# Designing a nanobody against the phosphocarrier protein HPr

Target, phosphocarrier protein HPr from Eubacteriales: MQEAIVKSKNGIHARPASMIASLANQYSGEIALIKGEKSYNAKSIMSIMSMGLQENDLVKVEAKGDGAEAIELEIQKIINDIQE

Starting nanobody, numbered sequentially rather than by an antibody scheme: QVQLAETGGGLVQPGGARTLSCAASESISSLLAIGWYRQAPGKPRELVAEITFNGRTYYGDSLKGRFTISRDNAANTVNLQMNNLAPEDTALYYCNAVKMIGDDFEFYWGQGTQVTVSS

Structure prediction before any mutation:
């Protein structure tokens, strides 16, 4: 499980959300984004947009299956590096 | 498939106000998100405002609270109210929408409407 901080001043609106979903869909196992106590399917752009992620929000990235740590780190990097 | 038509652009004096409107060829309630981007000459396209399927709004940080996005379901439009306009707001303003297509999604763009703020 990895933790990320939303650094984008514009939050995670539709375009950044699509980047996360596209990468998550390349992973064969389950992968979720966690905000507080709620878990959201990282493969679903609608699910990600429902989180309402804003600048400085803490997000946990949790995958289950082969390559879990690798995809968790890749999604963490996207969330940390979004500039729009 | 989704066609977007912007209106409301033109020449505005500094300190002025203007409302842009985006008409969609299908119900805006069927879209994941709809909003506005802008591009000034020599600059990358940037988010201005976006409203999502559940009513959440996002704004670009350069707006300083001067712009407001809203949906008008009766007119099937998304409107951008721009107040206290300055020369740095001069840009081509594009309507943008995101639609779910099966298990995937697509982005759609309008042709853009020019807003020019002149002294």
């Amino acid at each position: 499980m990895q933790e990320a901080i939303v650094k984008s001043k514009n939050g995670i609106h539709a375009r950044p959300a699509s980047m996360i979903a596209s990468l998550a869909n390349q992973y064969s196992g389950e992968i979720a984004l966690i905000k507080g106590e709620k878990s959201y399917n990282a493969k679903s752009i609608m699910s990600i947009m429902s989180m309402g992620l804003q600048e400085n929000d803490l997000v946990k990235v949790e995958a289950k299956g082969d390559g879990a740590e690798a995809i968790e780190l890749e999604i963490q990097k996207i969330i940390n590096d979004i500039q729009e | 498939q989704v066609q977007l038509a912007e209106t409301g652009g033109g020449l505005v004096q500094p300190g002025g106000a203007r409302t842009l409107s985006c008409a969609a060829s299908e119900s805006i309630s069927s879209l994941l998100a709809i909003g506005w981007y802008r591009q000034a000459p020599g600059k990358p396209r940037e988010l201005v405002a976006e409203i999502t399927f559940n009513g959440r709004t996002y704004y670009g940080d350069s707006l300083k609270g001067r712009f407001t996005i809203s949906r008008d379901n009766a007119a099937n439009t998304v409107n951008l109210q721009m107040n206290n306009l300055a020369p740095e707001d001069t840009a081509l303003y594009y309507c943008n929408a995101v639609k779910m297509i099966g298990d995937d999604f697509e982005f759609y763009w309008g042709q853009g409407t020019q807003v020019t703020v002149s002294s």

All structures and binding effects here are computed predictions, not experimental measurements.

## CDR3 and CDR2 at the target's surface

Step 1. The binder's Glu50, in CDR2, packs against target Ala14 and hydrogen-bonds to its backbone. Phe105, in CDR3, rests on target Ser18 and Ile45. Is binding better after E50A/F105I, or not?

Prediction: Not. It is far worse, and the model cannot place the binder reliably. Alanine cannot make the hydrogen bond and isoleucine lacks a flat ring, so either replacement could be responsible.

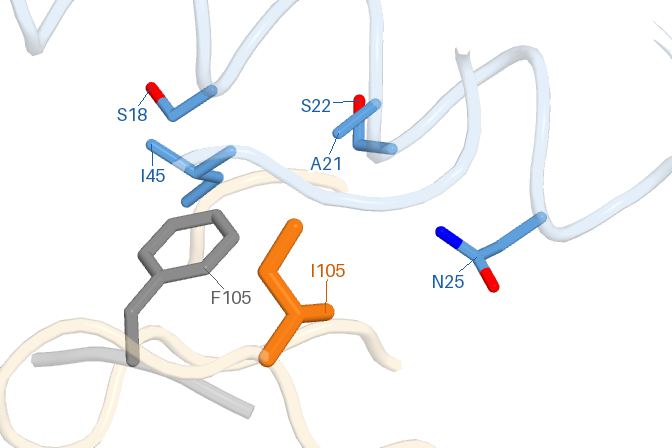
F105I near target Ser18, Ser22 and Ile45, with the old side chain gray, the new one orange and the target blue. Throughout, dashed lines are the polar contacts of just the one model drawn; the discussion ignores those that don't recur across predictions.

Step 2. Binder Asn54, in CDR2, grazes target Ser50, while Phe105 lies on target Ser18 and Ile45. Claim: the N54D/F105M variant binds better than the running best. Agree or disagree?

Prediction: Disagree; it binds far worse, with no dependable arrangement of the complex. The added charge or the lost ring may be to blame.

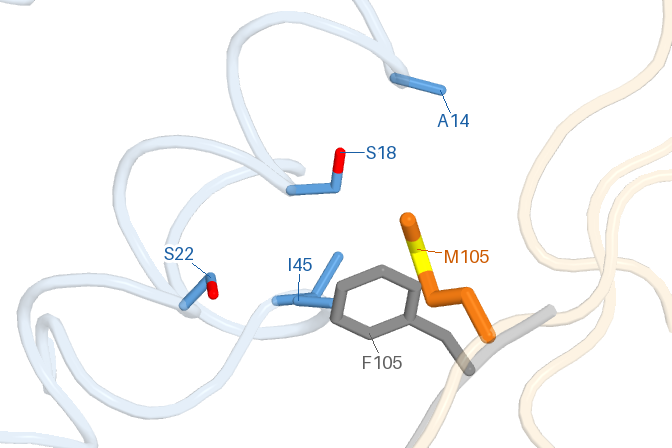
F105M near target Ala14, Ser18, Ser22 and Ile45.

Step 3. Binder Tyr58, in CDR2, covers target Ile12 and His13, and Phe105 covers target Ser18 and Ile45. Does Y58G/F105R reduce the binder's affinity?

Prediction: Yes, affinity seems to fall sharply, and no clear binding mode emerges. Two rings disappear and a charge arrives near the greasy target Ile45, all plausible costs.

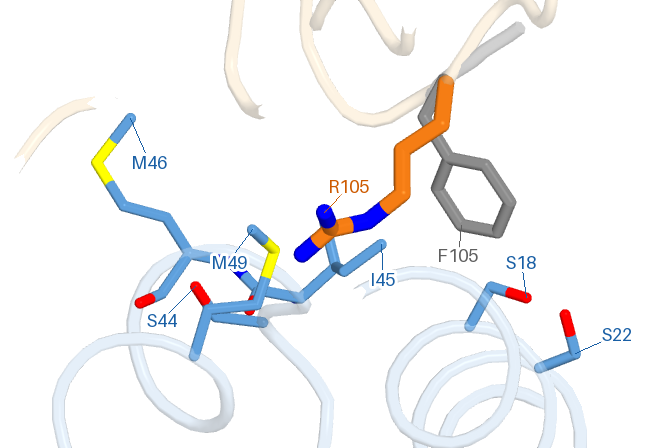
F105R overlaid on the earlier pose, near target Ser18, Ile45 and Met46.

Step 4. Now only binder Phe105, the partner of target Ser18 and Ile45, is replaced. Is binding better after F105W, or not?

Prediction: Not. It is much worse, and the binder's placement is uncertain. Tryptophan keeps an aromatic face but needs more room; no contacts are available to explain the result.

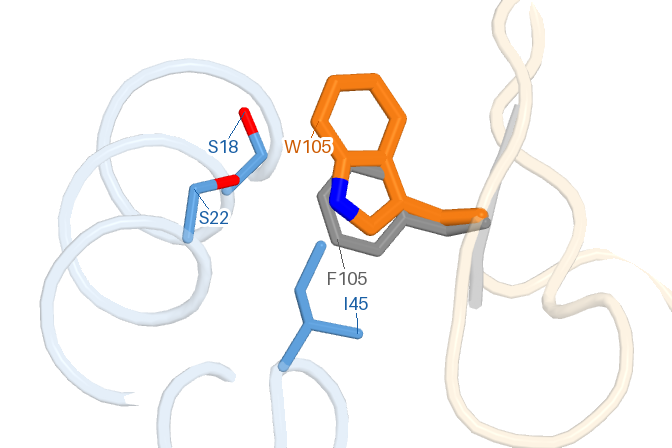
F105W overlaid on the earlier pose, near target Ser18, Ser22 and Ile45.

## CDR2 and its neighbors, from target Ile12 to Met49

Step 5. Binder Thr52, in CDR2, sits against target Met49. Claim: the T52M variant outperforms the running best. Agree or disagree?

Prediction: Disagree; it binds far worse and finds no convincing pose. A long, flexible side chain may fit poorly where a short, branched one sat.

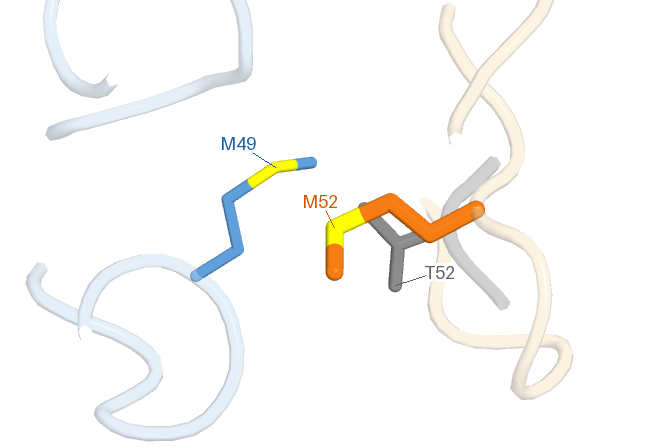
T52M beside target Met49.

Step 6. Binder Thr52 touches target Met49, and Met100, in CDR3, brushes target Ile45 and Met46. Does T52I/M100Q reduce affinity?

Prediction: No, affinity seems to increase. Ile52 packs against target Met49, while Gln100 only skims target Met46. Isoleucine keeps threonine's branching next to the backbone and trades the hydroxyl for hydrocarbon, which should suit a methionine partner. The gain cannot be assigned to either replacement alone, and both carry forward into the new running best.

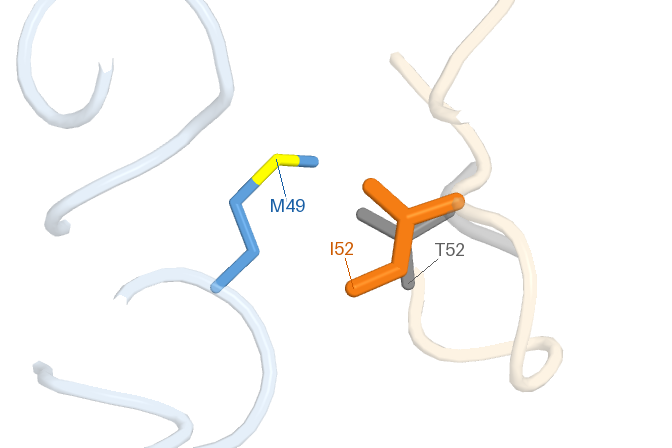
T52I beside target Met49.

Step 7. In this running best, binder Tyr58 lies along target Gly11, Ile12 and His13 and hydrogen-bonds to the Ile12 backbone. Is binding better after Y58L, or not?

Prediction: Not. It is far worse, with no trustworthy pose. Leucine is hydrophobic, but this loop probably needs tyrosine's broad ring, its hydroxyl, or both.

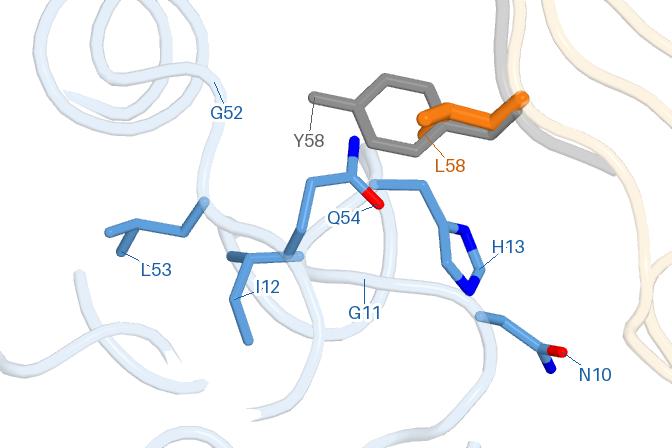
Y58L overlaid on the earlier pose, near target Gly11, Ile12 and His13.

Step 8. Binder Ile52 contacts target Met49, and Arg56, also in CDR2, leans on target Gly52. Claim: the I52D/R56K variant is a better binder than the running best. Agree or disagree?

Prediction: Disagree; it binds much worse. Asp52 hardly reaches target Met49, Lys56 only grazes target Leu53, and binder Tyr58 loses its packing on target Ile12. A carboxylate is probably a poor partner for methionine, though losing arginine's flat tip may also matter.

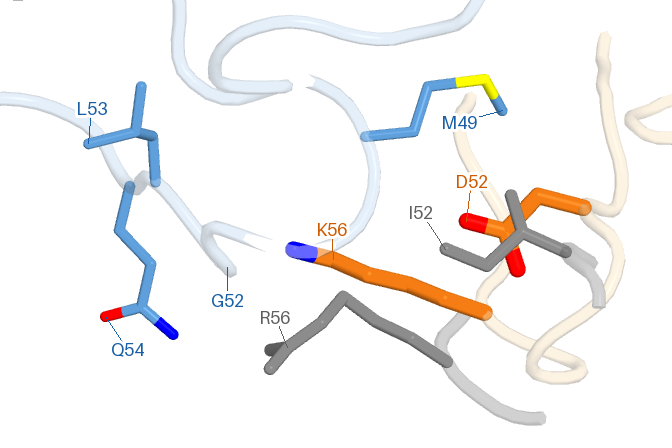
R56K and I52D near target Met49, Gly52 and Leu53.

Step 9. In CDR2, binder Phe53 spans target Met46 and Met49, and Tyr59 lightly touches target Asn10. Does F53I/Y59P reduce affinity?

Prediction: Yes, affinity seems to decrease. Ile53 keeps only target Met46, and Pro59 packs on target Asn10. Binder Leu32 gains target Ile45, and Tyr58 gains packing and a backbone hydrogen bond with target Met49. However, framework Asp61 loses its packing on target Lys9 and its backbone hydrogen bond to target Asn10. The interface appears to shift, with losses outweighing gains.

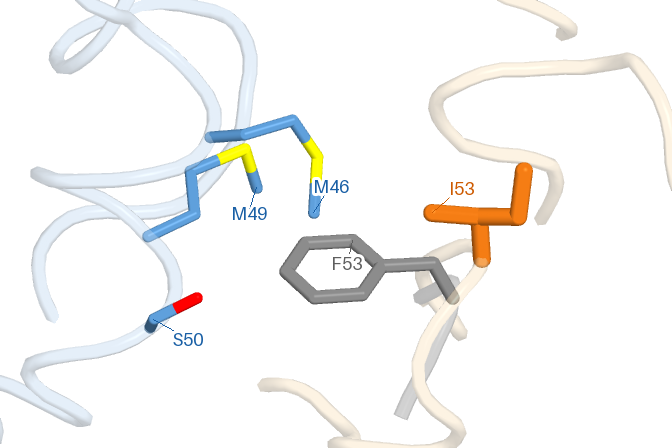
F53I near target Met46, Met49 and Ser50.

Step 10. Binder Leu32, in CDR1, meets target Met46, and Ile52 meets target Met49. Is binding better after L32M/I52D, or not?

Prediction: Not. It is far worse. Met32 reaches both Ile45 and Met46 on the target, but Asp52 again makes little contact with Met49. Aspartate is common to this step and step 8, making it the likelier cause, though it is never tested alone.

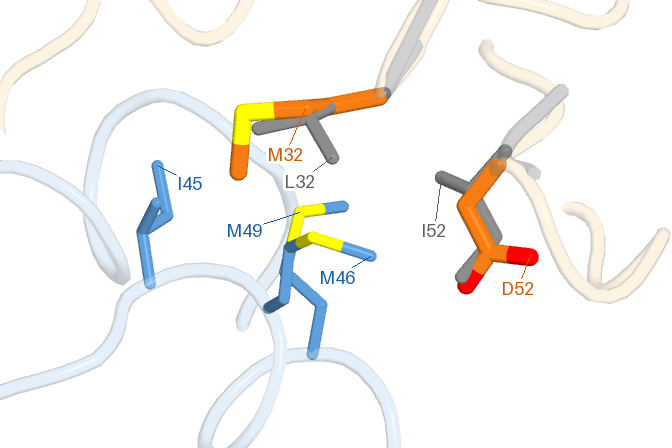
L32M and I52D near target Ile45, Met46 and Met49.

Step 11. Binder Phe53 bridges target Met46 and Met49. Claim: the F53T variant binds better than the running best. Agree or disagree?

Prediction: Disagree; it binds far worse. Thr53 merely brushes target Met46. Binder Tyr58 gains a hydrogen bond to the target's Met49 backbone and Phe105 reaches target Ala21, but neither compensates. Threonine is probably too small to cover both methionines.

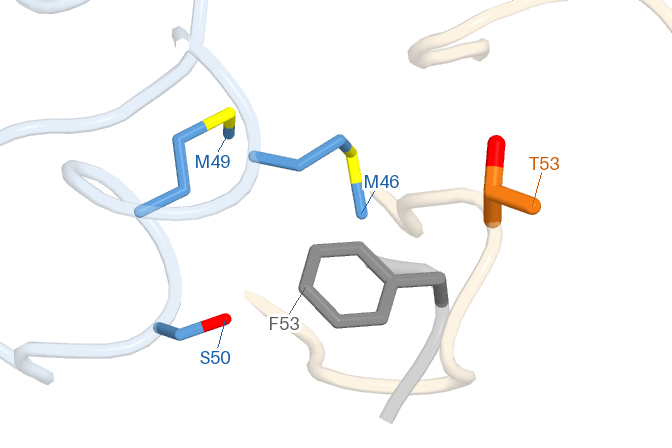
F53T near target Met46, Met49 and Ser50.

## The aromatic side chains of CDR2 and CDR3

Step 12. Binder Phe105 still rests on target Ser18 and Ile45. Does F105M alone reduce affinity?

Prediction: Yes, affinity seems to drop steeply. Met105 keeps both partners, but binder Phe107 loses target Ala14. A rigid ring at 105 may help position its neighbor in a way a flexible chain cannot.

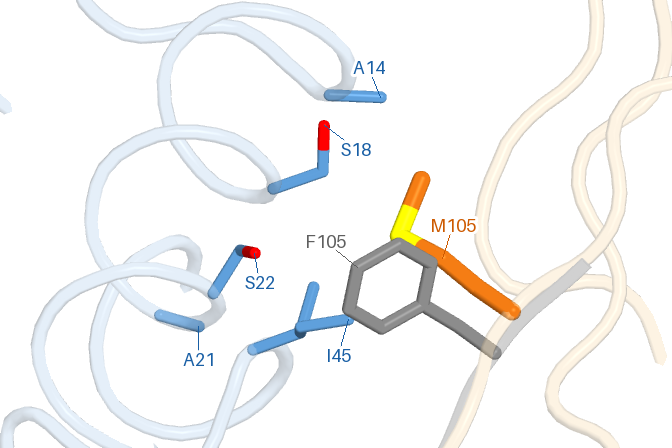
F105M near target Ala14, Ser18 and Ile45.

Step 13. Binder Phe53 lies across target Met46 and Met49. Is binding better after F53I alone, or not?

Prediction: Not. It is far worse, and no reliable complex forms in the model. Hydrophobicity without the ring's reach seems insufficient. The milder loss in step 9 suggests that Pro59 partly cushions this replacement.

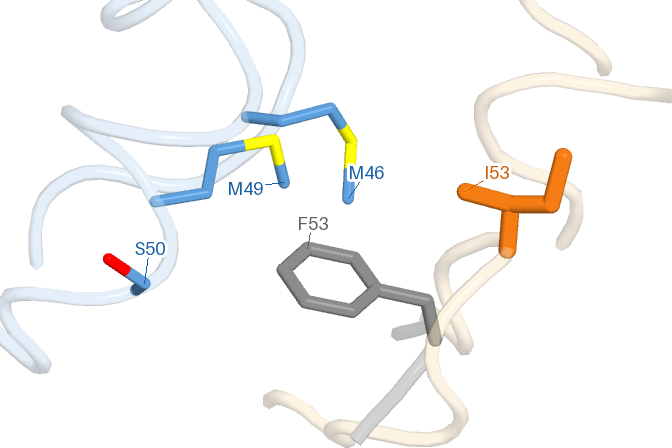
F53I beside target Met46 and Met49.

Step 14. Binder Phe107, in CDR3, packs against target Ala14, Arg15 and Ser18. Claim: the F107L variant improves on the running best. Agree or disagree?

Prediction: Disagree; it binds much worse. Leu107 makes no consistent contact with the target. It probably lacks the reach and flat face needed to lie against this helix and its arginine.

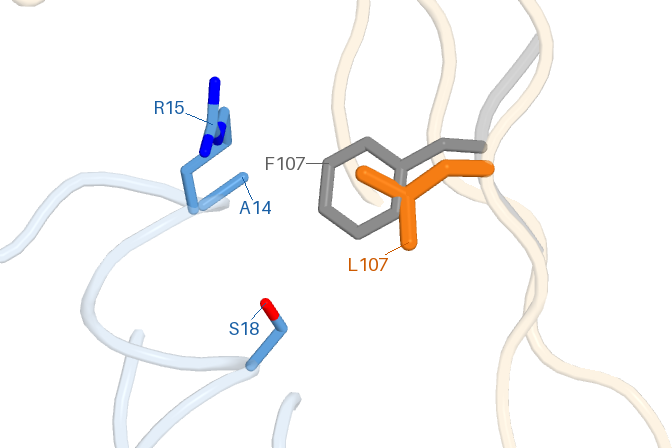
F107L near target Ala14, Arg15 and Ser18.

Step 15. Binder Phe53 covers target Met46 and Met49, while Tyr59 skims target Asn10. Does F53I/Y59H reduce affinity?

Prediction: Yes, affinity seems to fall greatly, and the pose is unresolved. F53I alone does the same, so histidine at 59 apparently lacks proline's cushioning effect.

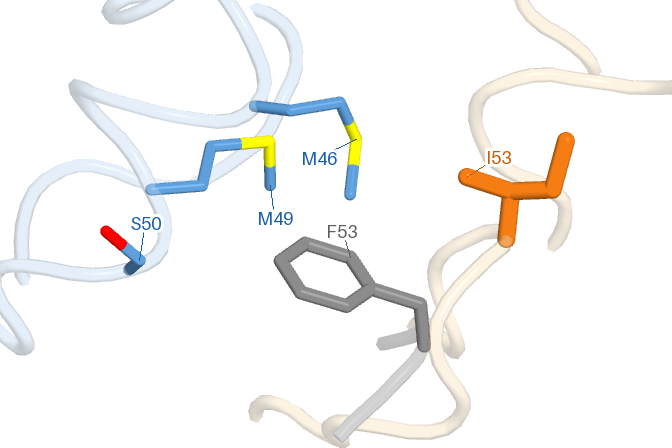
F53I with target Met46, Met49 and Ser50.

Step 16. Binder Tyr58 packs along target Gly11 to His13 and hydrogen-bonds to the Ile12 backbone. Is binding better after Y58K, or not?

Prediction: Not. It is far worse, with no settled placement. Lysine can donate hydrogen bonds, but as a flexible, charged chain it probably cannot reproduce the ring's packing.

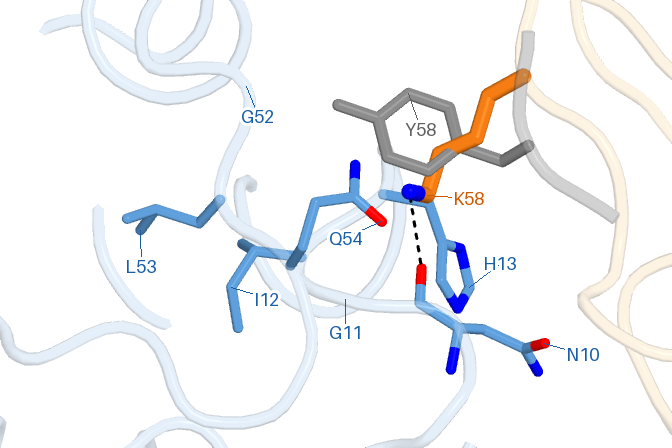
Y58K near target Gly11, Ile12 and His13.

Step 17. Binder Phe105 contacts target Ser18 and Ile45 in a running best that carries Ile52 and Gln100. Claim: the F105W variant is the better binder. Agree or disagree?

Prediction: Agree, it binds better and becomes the running best. Trp105 keeps both partners and adds target Ala21 and Ser22, whose small side chains plausibly leave room for its wider ring. The same replacement fares far worse in step 4, so its benefit depends on T52I, M100Q or both. Perhaps they steady the pose enough to accommodate tryptophan, but the contacts do not establish this.

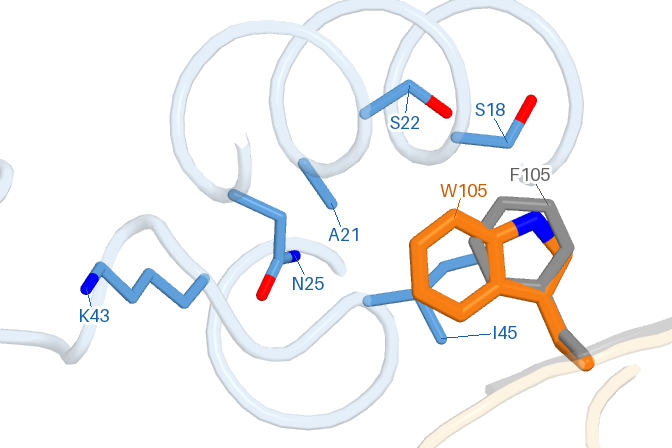
F105W near target Ser18, Ala21, Ser22 and Ile45.

Step 18. Binder Phe53 now touches target Met46, Met49 and Ser50, and Val98, in CDR3, grazes target Ala14 and Ile45. Does F53A/V98L reduce affinity?

Prediction: Yes, affinity seems to decrease sharply, leaving no credible pose. Losing the ring at 53 is the likely cause, given the earlier replacements there, although the larger Leu98 could also crowd the interface.

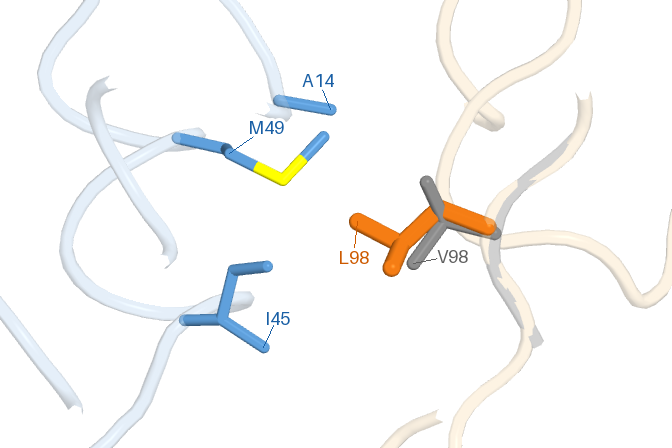
V98L overlaid on the earlier pose, near target Ala14, Ile45 and Met49.

## The whole interface

The best design overall is T52I/M100Q/F105W, from step 17. It is predicted to bind far better than the starting nanobody, with a confidently modelled interface.

Final sequence: QVQLAETGGGLVQPGGARTLSCAASESISSLLAIGWYRQAPGKPRELVAEIIFNGRTYYGDSLKGRFTISRDNAANTVNLQMNNLAPEDTALYYCNAVKQIGDDWEFYWGQGTQVTVSS

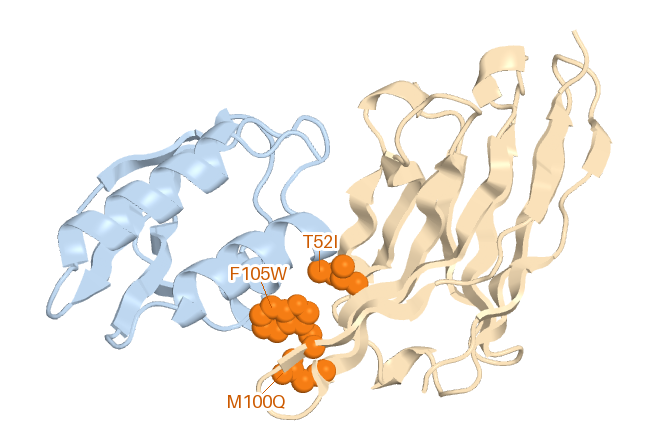
The final complex, with the target pale blue, the binder pale orange and side chains that differ from the start as orange spheres.

The predictions favor aromatic side chains at four binder positions. Phe53 covers target Met46, Met49 and Ser50. Tyr58 follows target Gly11 to His13 and adds a backbone hydrogen bond. Phe107 lies on target Ala14, Arg15 and Ser18. Position 105 faces target Ser18 and Ile45, where tryptophan beats phenylalanine once Ile52 and Gln100 are present. At 52, a compact, branched side chain appears to suit target Met49.

Other binder residues support this core. Glu50 hydrogen-bonds to the target's Ala14 backbone, Leu32 meets target Met46, and Arg56 meets target Gly52, though none is replaced alone. The untested framework residues Tyr37, Leu47 and Asp61 engage the target between Lys9 and Arg15.

The predictions argue against non-aromatic replacements for any of the four rings, even hydrophobic ones, and against methionine or, probably, aspartate at 52.